# Replacements in a minibinder against a Clostridium acetyltransferase

The target was an acetyltransferase (GNAT) domain-containing protein from Clostridium.

Target sequence: MLSHKGTEAINADRLLLRRFELSDAYDMFKNWANDSEVTKFLSWKPHSSIEVTKEILEKWGNEYNNNIYNWAIELKEIGEVIGSICIVKLDEKNYSCEIGYCTSRIYWGKGIMSESLKAVIDYLFLK

Starting binder sequence: DEEYDAFFAKQFEEFLENFTDVDDIRVYRRESGGRAYLIAIFFFGDEAIILANPLGEARVRVAEVPEDDVEERVDELLAEMEADQ

Predicted structure:
Amino acid sequence: MLSHKGTEAINADRLLLRRFELSDAYDMFKNWANDSEVTKFLSWKPHSSIEVTKEILEKWGNEYNNNIYNWAIELKEIGEVIGSICIVKLDEKNYSCEIGYCTSRIYWGKGIMSESLKAVIDYLFLK
Amino acid sequence: DEEYDAFFAKQFEEFLENFTDVDDIRVYRRESGGRAYLIAIFFFGDEAIILANPLGEARVRVAEVPEDDVEERVDELLAEMEADQ
């Protein structure tokens, strides 16, 4: 049974999964939200300006009180937000969910997404 | 498409290394509703976790089920993903 309430911080090996803050706008815009090569695998269009990114982060900041599941992926060694992982759809009755994710292209193939995905699955299903 | 498929398969290999105490793993492709999916199933005890990724998209459907229900649950997950479109 899923028993977690929203976006709690998850400390993984190289990564800190935490709530987004408005101050993350630059990292988000620079590292993936403006990059069409990343967004072509996603359901939304690249952000046309950092102001779009700021608007999204303000919206998410207001939603955390409603137990959304939306993590910034911070790479601890450099203190930079390099991606995101979220629960798009949660079905507690059927023990299932849908997880959406992305990282900066320079971190593809380095185990970042695998570490993030495992951390979220452990949070939801195994702990 | 081919680049993403290779990337996702590599993610499963790395996921194996991070997911300890797994008794068995099955990975295969599935066609349904005109779409291709990569399916990974991780078995532990009498339970399993199913991951279903529609190829070309950065998202995965995840479900925990008893091991005896895995095949039925995969069918249900794919049907749900297609109905959500």
């Amino acid at each position: 049974m899923l028993s977690h309430k929203g976006t709690e911080a998850i400390n993984a090996d190289r990564l800190l999964l935490r709530r987004f803050e408005l101050s993350d706008a630059y990292d988000m815009f620079k590292n993936w939200a403006n990059d069409s090569e990343v967004t072509k695998f996603l359901s939304w269009k690249p952000h046309s300006s950092i102001e779009v990114t700021k608007e999204i982060l303000e919206k998410w900041g207001n939603e955390y009180n409603n137990n959304i599941y939306n993590w910034a992926i911070e790479l601890k060694e450099i203190g930079e937000v390099i991606g995101s992982i979220c629960i798009v759809k949660l079905d507690e009755k059927n023990y299932s969910c849908e997880i959406g994710y992305c990282t900066s292209r320079i971190y593809w193939g380095k185990g970042i997404m695998s570490e993030s995905l495992k951390a979220v699955i452990d949070y939801l299903f195994l702990k | 498409d081919e680049e993403y498929d290779a990337f996702f398969a590599k993610q499963f290999e790395e996921f194996l290394e991070n997911f300890t105490d797994v008794d068995d793993i099955r990975v295969y492709r599935r066609e349904s509703g005109g779409r291709a999916y990569l399916i990974a199933i991780f078995f532990f005890g009498d339970e399993a976790i199913i991951l279903a990724n529609p190829l070309g998209e950065a998202r995965v459907r995840v479900a925990e089920v008893p091991e005896d229900d895995v095949e039925e649950r995969v069918d249900e997950l794919l049907a749900e993903m297609e109905a959500d479109q």

All structures and outcomes below were computed, and none was checked by experiment.

## F15Y and A58N

The first candidate combined F15Y with A58N and ranked better than the starting design. In the binder's first helix, Tyr15 kept the contacts of phenylalanine with target Leu117, Lys118 and Ile121, and also reached Ser114. In the loop before the binder's fourth strand, Asn58 gave up a backbone hydrogen bond to target Phe41 but kept the one to Tyr101, whose backbone it also bonded through its side chain. Either polar addition may have helped, and both were carried into the working design.

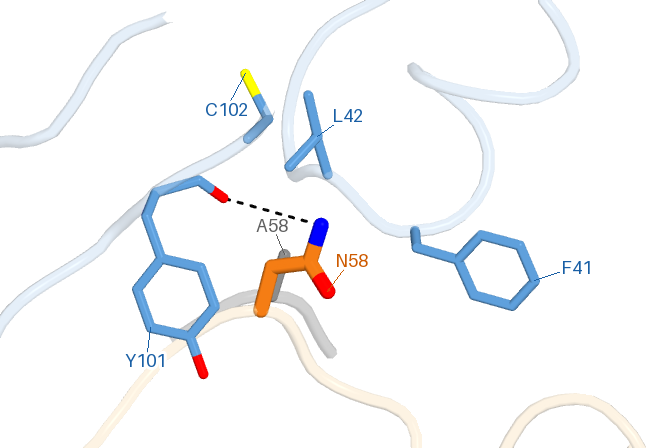
A58N near target Phe41, Leu42, Tyr101 and Cys102, with the old side chain gray, the new one orange and target residues blue. Throughout, dashed lines are the polar contacts of just the one model drawn; the text goes by what most predictions agree on, which may be fewer bonds.

## F7L, I49P and V62Y

With F7L, I49P and V62Y, the candidate was expected to be a much weaker binder. Leu7 touched target Trp108 as phenylalanine had, but Pro49, in the binder's third strand, lost the contact with target Leu126. In the fourth strand, Val62 had rested against target Ile99, Ile121 and Phe125, and tyrosine no longer met Ile99. A ring may fit this hydrophobic site poorly, although proline could also have disturbed its own strand.

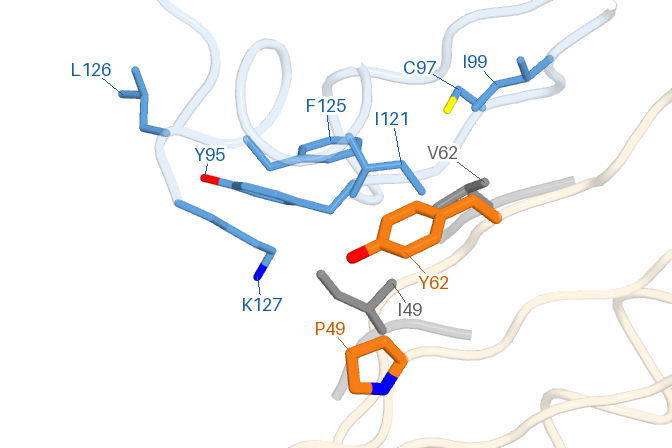
V62Y and I49P with target Cys97, Ile99, Ile121, Phe125 and Leu126.

## N18S and V60P

Pairing N18S with V60P ranked far worse than the working design. No reliable placement of the binder emerged, so the new contacts could not be read. Binder Asn18 had only grazed target Ser114 and Lys118, whereas Val60 had lain against target Tyr101 and paired its backbone with Ile99. Proline lacks a backbone NH and can strain a strand, which made it the likelier cause.

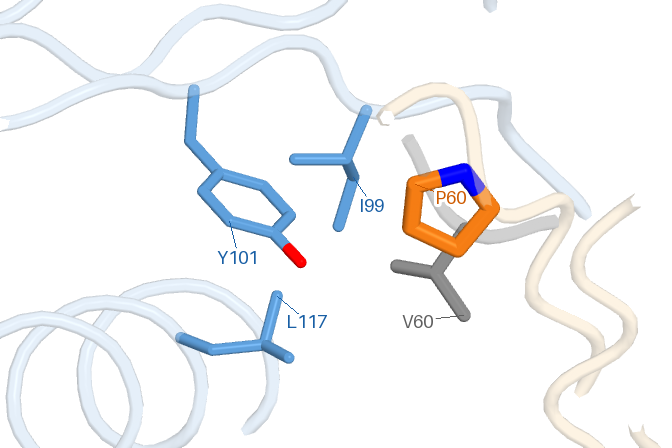
V60P beside target Ile99, Tyr101 and Leu117.

## F8V, V60P and R61K

A candidate carrying F8V, V60P and R61K also ranked far worse, again without a dependable model of the complex. Binder Phe8 and Val60 had both touched target Tyr101, and binder Arg61 had formed a salt bridge with target Glu98. All three sites were altered together, so their effects could not be separated.

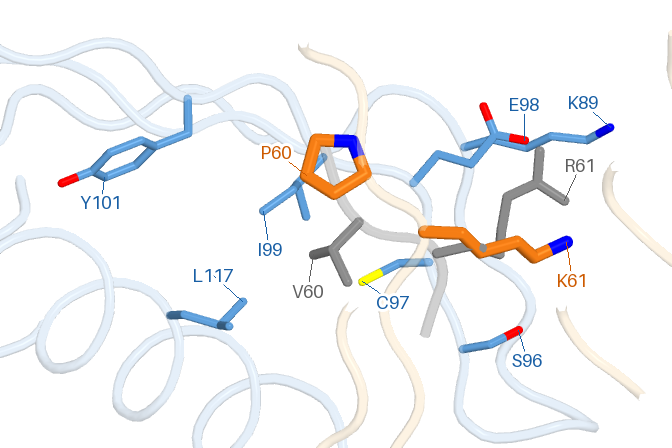
V60P and R61K near target Lys89, Glu98, Ile99 and Tyr101.

## Y15F and V60P

Y15F together with V60P was expected to bind much more weakly, and the binder's position was once more uncertain. Phenylalanine at binder position 15 had been compatible with a defined interface in the starting design. Suspicion therefore fell on Pro60, common to all three unresolved complexes, though it had not been tried alone.

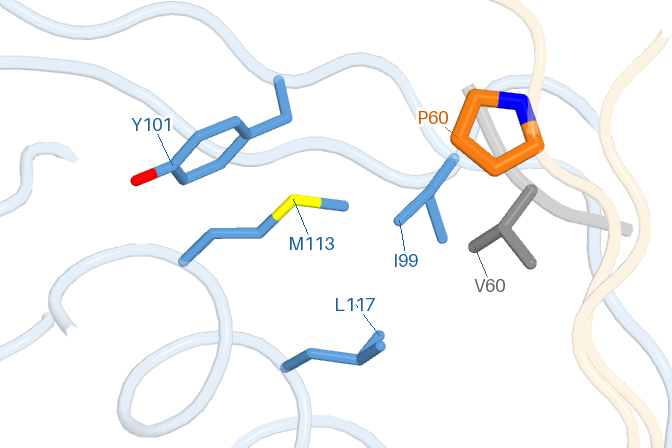
V60P with target Ile99, Tyr101, Met113 and Leu117.

## N18S, F44Y and E64L

The combination of N18S, F44Y and E64L was expected to be a stronger binder. Where binder Asn18 had made little contact, serine settled against target Ser114 and hydrogen-bonded to the backbone of Glu115. Tyr44, in the binder's second strand, still touched target Leu126. In the fourth strand, Leu64 kept the backbone bond to target Tyr95 and the contact with Phe125, and now also leaned on Tyr95. Leucine plausibly suited these aromatic neighbours better than charged glutamate.

Elsewhere, binder Lys10 gained a hydrogen bond to the backbone of target Gly109, Phe19 reached target Ile121, and Asp21 formed a salt bridge with target Lys118, while binder Tyr4 left target Phe41. No single replacement could be credited, and all three entered the working design.

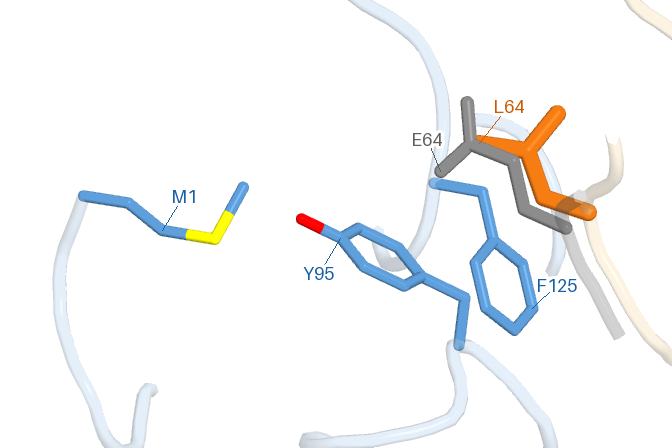
E64L next to target Met1, Tyr95 and Phe125.

## Y15F and R61K

Introducing Y15F and R61K gave a candidate that ranked worse. Binder Tyr15 now only brushed target Ser114 and Leu117, and phenylalanine made fuller contact, extending to Lys118 and Ile121. Binder Lys61, however, lost the salt bridge with target Glu98 while staying near the like charge of Lys89. Arginine's broader charged group may reach Glu98 more readily. Binder Lys10 also lost its bond to target Gly109.

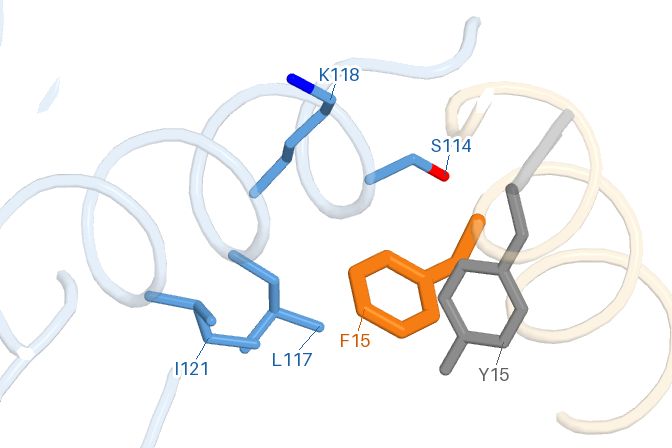
Y15F against target Ser114, Leu117, Lys118 and Ile121.

## Y15T, D21Y and L64Y

Y15T, D21Y and L64Y together ranked far worse. Binder Thr15 touched target Ser114, and Tyr64 added target Leu126 to the contacts leucine had made. Tyr21, in a binder loop, also met Leu126. It removed a like-charge approach to target Asp122 but gave up the salt bridge with Lys118. That loss, along with the lost hydrogen bonds from binder Lys10 and Ser18, may have outweighed the added packing.

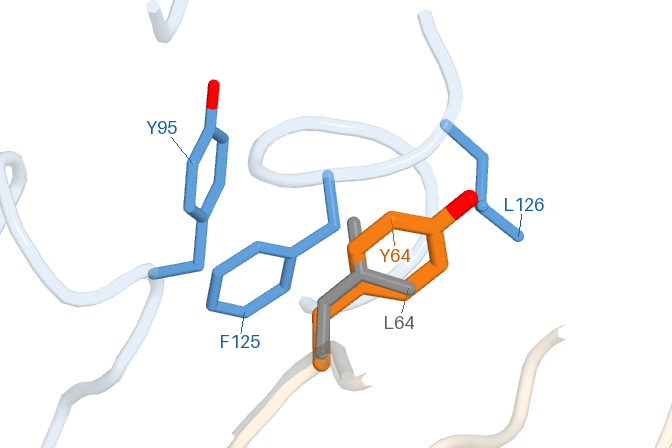
L64Y with target Tyr95, Phe125 and Leu126.

## F19Y and V60G

The candidate with F19Y and V60G was expected to be a weaker binder, and it sat differently on the target. Binder Phe19 had lain against target Lys118 and Ile121, whereas tyrosine met Glu115 instead. Gly60 preserved the backbone bond to target Ile99 but had no side chain to offer Tyr101. Both replacements gave up nonpolar contact, a plausible reason for the decline.

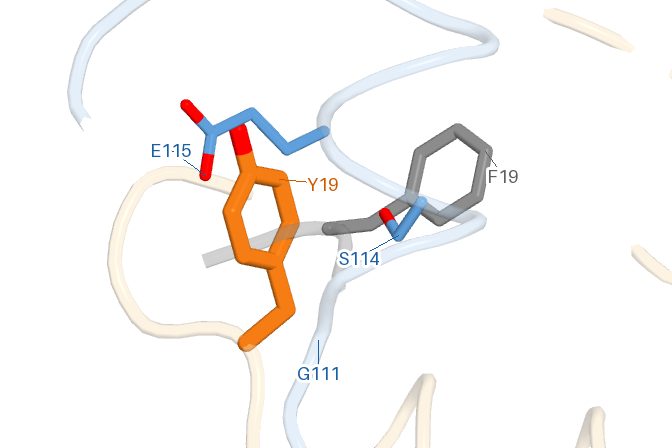
F19Y near target Gly111, Ser114 and Glu115, with the old binder laid onto the new pose.

## R61L, V62F and L64W

Changing the fourth strand with R61L, V62F and L64W led to a far worse ranking. Binder Leu61 still touched target Glu98 but could not form a salt bridge. Phe62 lost target Ile99, as tyrosine had, while Trp64 extended to target Leu126. The backbone bonds to target Cys97 and Tyr95 survived, suggesting that strand pairing was not enough without suitable side chains.

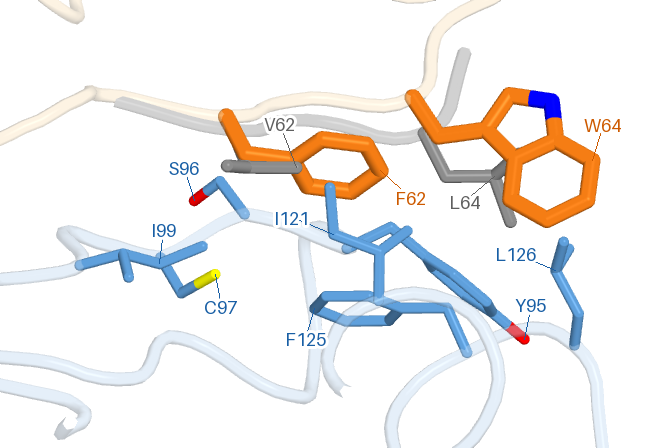
V62F and L64W among target Tyr95, Cys97, Ile99, Ile121, Phe125 and Leu126.

## R59W and R61N

Much weaker binding was expected for R59W with R61N. Both binder arginines had formed salt bridges with target Glu98. Trp59 merely lay against that residue, and the short Asn61 scarcely reached it or Cys97. Leaving the target's acidic side chain without either positive partner was a likely cost.

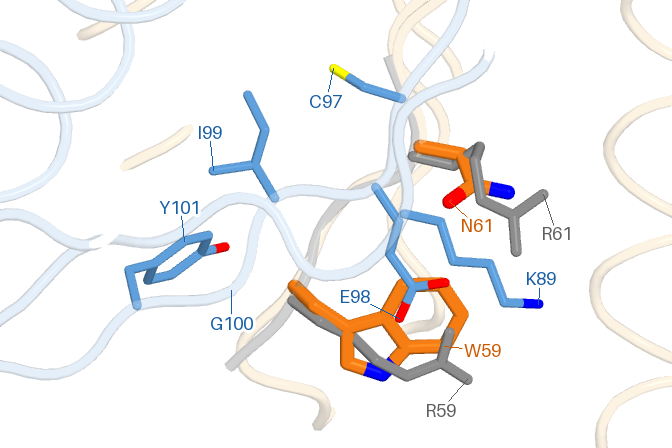
R59W and R61N near target Lys89, Cys97, Glu98 and Tyr101.

## E14L, N58T and V60N

A candidate bearing E14L, N58T and V60N ranked far worse and moved on the target. Binder position 14 exchanged target Gly111 for Trp108 and Gly109. Thr58 touched target Leu42 but lost the backbone pairing with Tyr101. Asn60 also left Tyr101 and bonded to the backbone of target Ile99 through its side chain, in place of the former backbone pairing. This end of the paired strands appeared to have come loose.

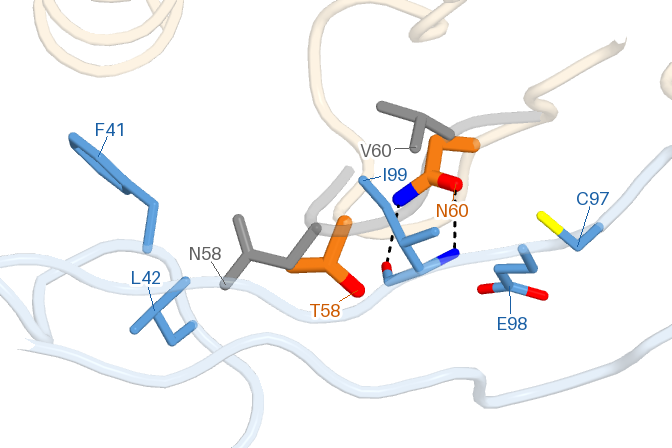
N58T and V60N near target Phe41, Leu42, Glu98 and Ile99, with the old binder laid onto the new pose.

## S18R and A63S

S18R and A63S produced a candidate that ranked worse. Binder Ser63 touched target Ser96 just as alanine had. Arg18 traded serine's bond to the backbone of target Glu115 for a salt bridge with its side chain, but came close to the positive charge of target Arg14. Repulsion there may have offset the gain, and binder Lys10 and Glu14 also lost their contacts with target Gly109 and Gly111.

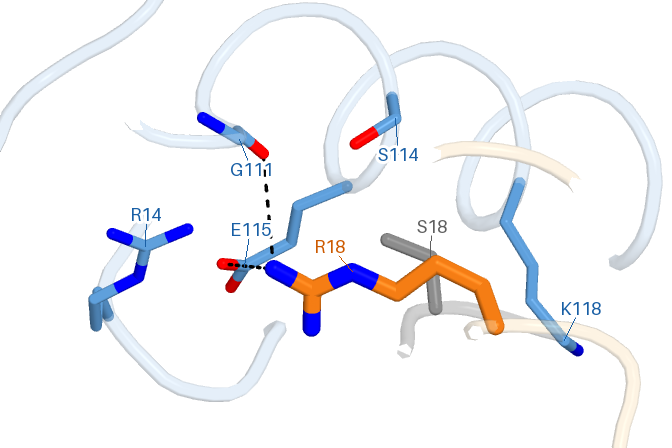
S18R among target Arg14, Ser114, Glu115 and Lys118.

## Y44F and V62W

With Y44F and V62W, the design was expected to be a weaker binder. Binder Phe44 made no lasting contact where tyrosine had touched target Leu126. Trp62 reached target Tyr95 and kept Cys97, Ile121 and Phe125, but like the other rings at this position it lost Ile99. The binder shifted, perhaps to accommodate the bulk.

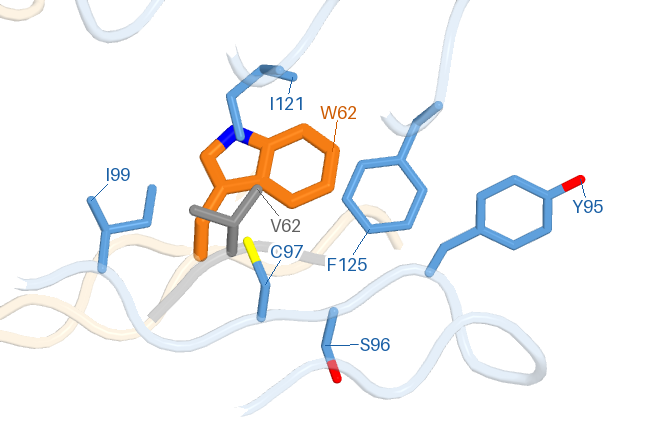
V62W with target Tyr95, Cys97, Ile99, Ile121 and Phe125.

## N53Q, V60P and L77F

The candidate combining N53Q, V60P and L77F ranked about level with the working design and was not carried forward. In the binder's third strand, the longer Gln53 hydrogen-bonded to target Tyr101, which asparagine had only skimmed. Phe77, in the second helix, made a new contact with target Ser96. Binder Pro60 kept a backbone bond to target Ile99, presumably through its carbonyl, and touched both Ile99 and Tyr101.

Proline could thus be accommodated here. The accompanying replacements, or those already in the working design, may have compensated for it, but the contacts did not settle which.

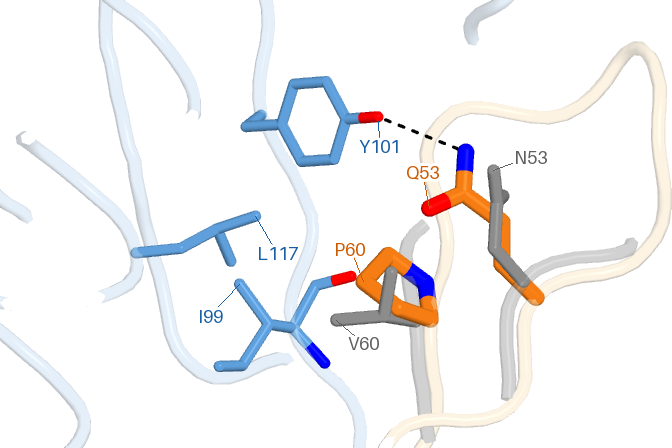
V60P and N53Q beside target Ile99, Tyr101 and Leu117.

## Q11N and V62F

Q11N with V62F ranked far worse. In the binder's first helix, Gln11 had hydrogen-bonded to target Ser114, whereas the shorter asparagine only brushed Gly109 and Met113. Binder Phe62 again failed to touch target Ile99. The result fitted a preference for compact valine, though the lost hydrogen bond may have contributed.

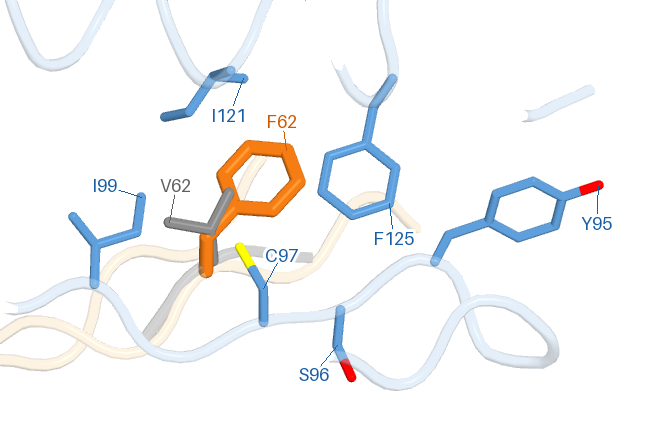
V62F facing target Cys97, Ile99, Ile121 and Phe125.

## S18T and L64F

Expected binding was essentially unchanged by S18T and L64F, and the working design was retained. Binder Thr18 touched target Ser114 and Lys118 but lacked serine's bond to the Glu115 backbone. Phe64 kept target Tyr95 and Phe125 and added Leu126. This end of the binder's strand seemed to have room for a ring, with no clear benefit.

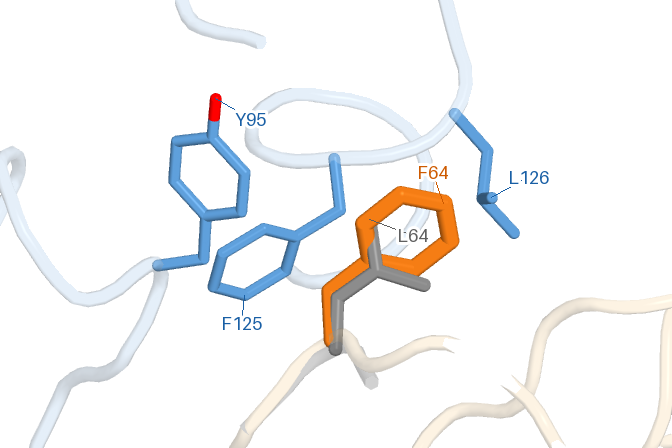
L64F against target Tyr95, Phe125 and Leu126.

## Y44W and D84N

The candidate with Y44W and D84N was expected to be a far weaker binder. Binder Trp44 touched target Leu126, as tyrosine had. In the second helix, neutral Asn84 relieved a like-charge approach to target Glu98 but lost the salt bridge with Lys89. That bridge had also vanished in the N53Q, V60P and L77F candidate without a net penalty, so its loss did not readily explain so large a drop.

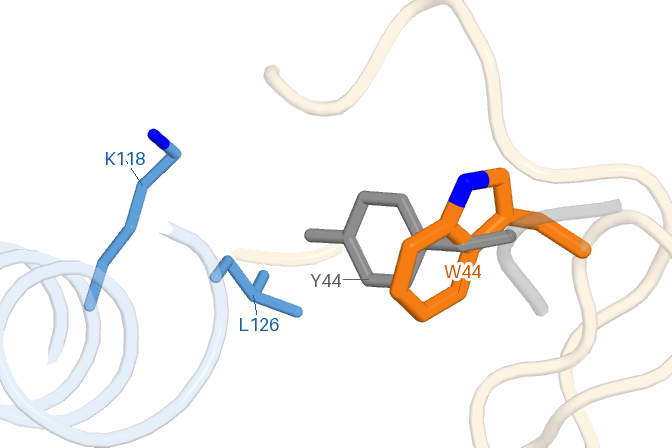
Y44W near target Lys118 and Leu126.

## Y15L and N53M

Y15L and N53M left the ranking about the same and were not adopted. Binder Leu15 sat more firmly against target Ser114 and Leu117 than tyrosine had, while Met53, like asparagine, hardly reached target Tyr101. Binder Tyr4 gained hydrogen bonds to target Glu37 and Lys40 as Lys10 and Glu14 lost their contacts with target Gly109 and Gly111. Those contacts along the first helix therefore appeared exchangeable.

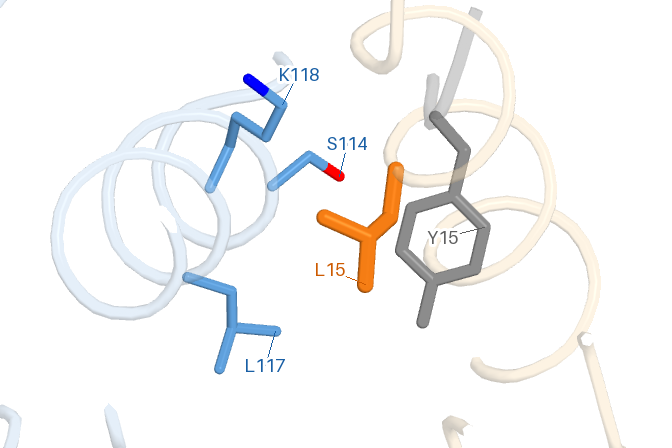
Y15L with target Ser114, Leu117 and Lys118.

## The final design

The best design overall came from the sixth candidate and carried F15Y, N18S, F44Y, A58N and E64L. It ranked far better than the start, and its interface was predicted with confidence.

Final binder sequence: DEEYDAFFAKQFEEYLESFTDVDDIRVYRRESGGRAYLIAIFFYGDEAIILANPLGENRVRVALVPEDDVEERVDELLAEMEADQ

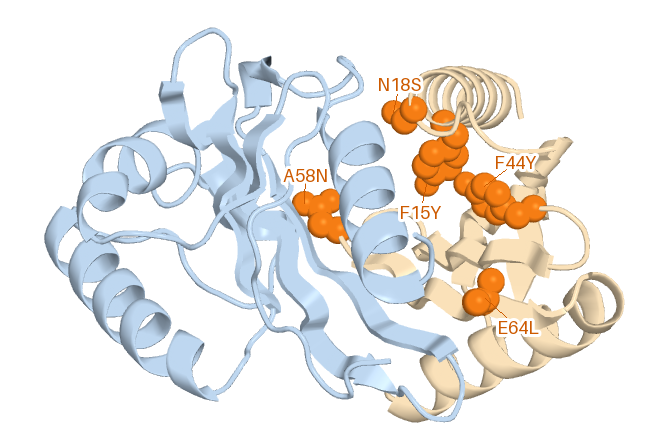
The final complex, with the target pale blue, the binder pale orange and side chains that differ from the start as orange spheres.

## What the predictions favored

The predictions favored a binder edge whose residues 58, 60, 62 and 64 paired backbones with target Tyr101, Ile99, Cys97 and Tyr95. Compact valines suited positions 60 and 62, the latter fitting among target Ile99, Ile121 and Phe125. Position 64 took leucine or phenylalanine against target Tyr95 and Phe125. Arginines at 59 and 61 complemented target Glu98, and aspartates at 21 and 84 met target Lys118 and Lys89.

Against the target's helix, the favored binder residues were Gln11 for a hydrogen bond to Ser114, a small hydroxyl-bearing side chain at 18, and tyrosine or leucine at 15. Binder Phe19, Ile49 and Leu51 covered target Ile121, and Tyr44 met Leu126.

The predictions argued against aromatic rings at binder position 62, loss of either arginine, and glycine or asparagine at 60. Proline at 60 was risky, being tolerated in only one setting. Because every candidate combined replacements, these preferences remained inferences about individual positions.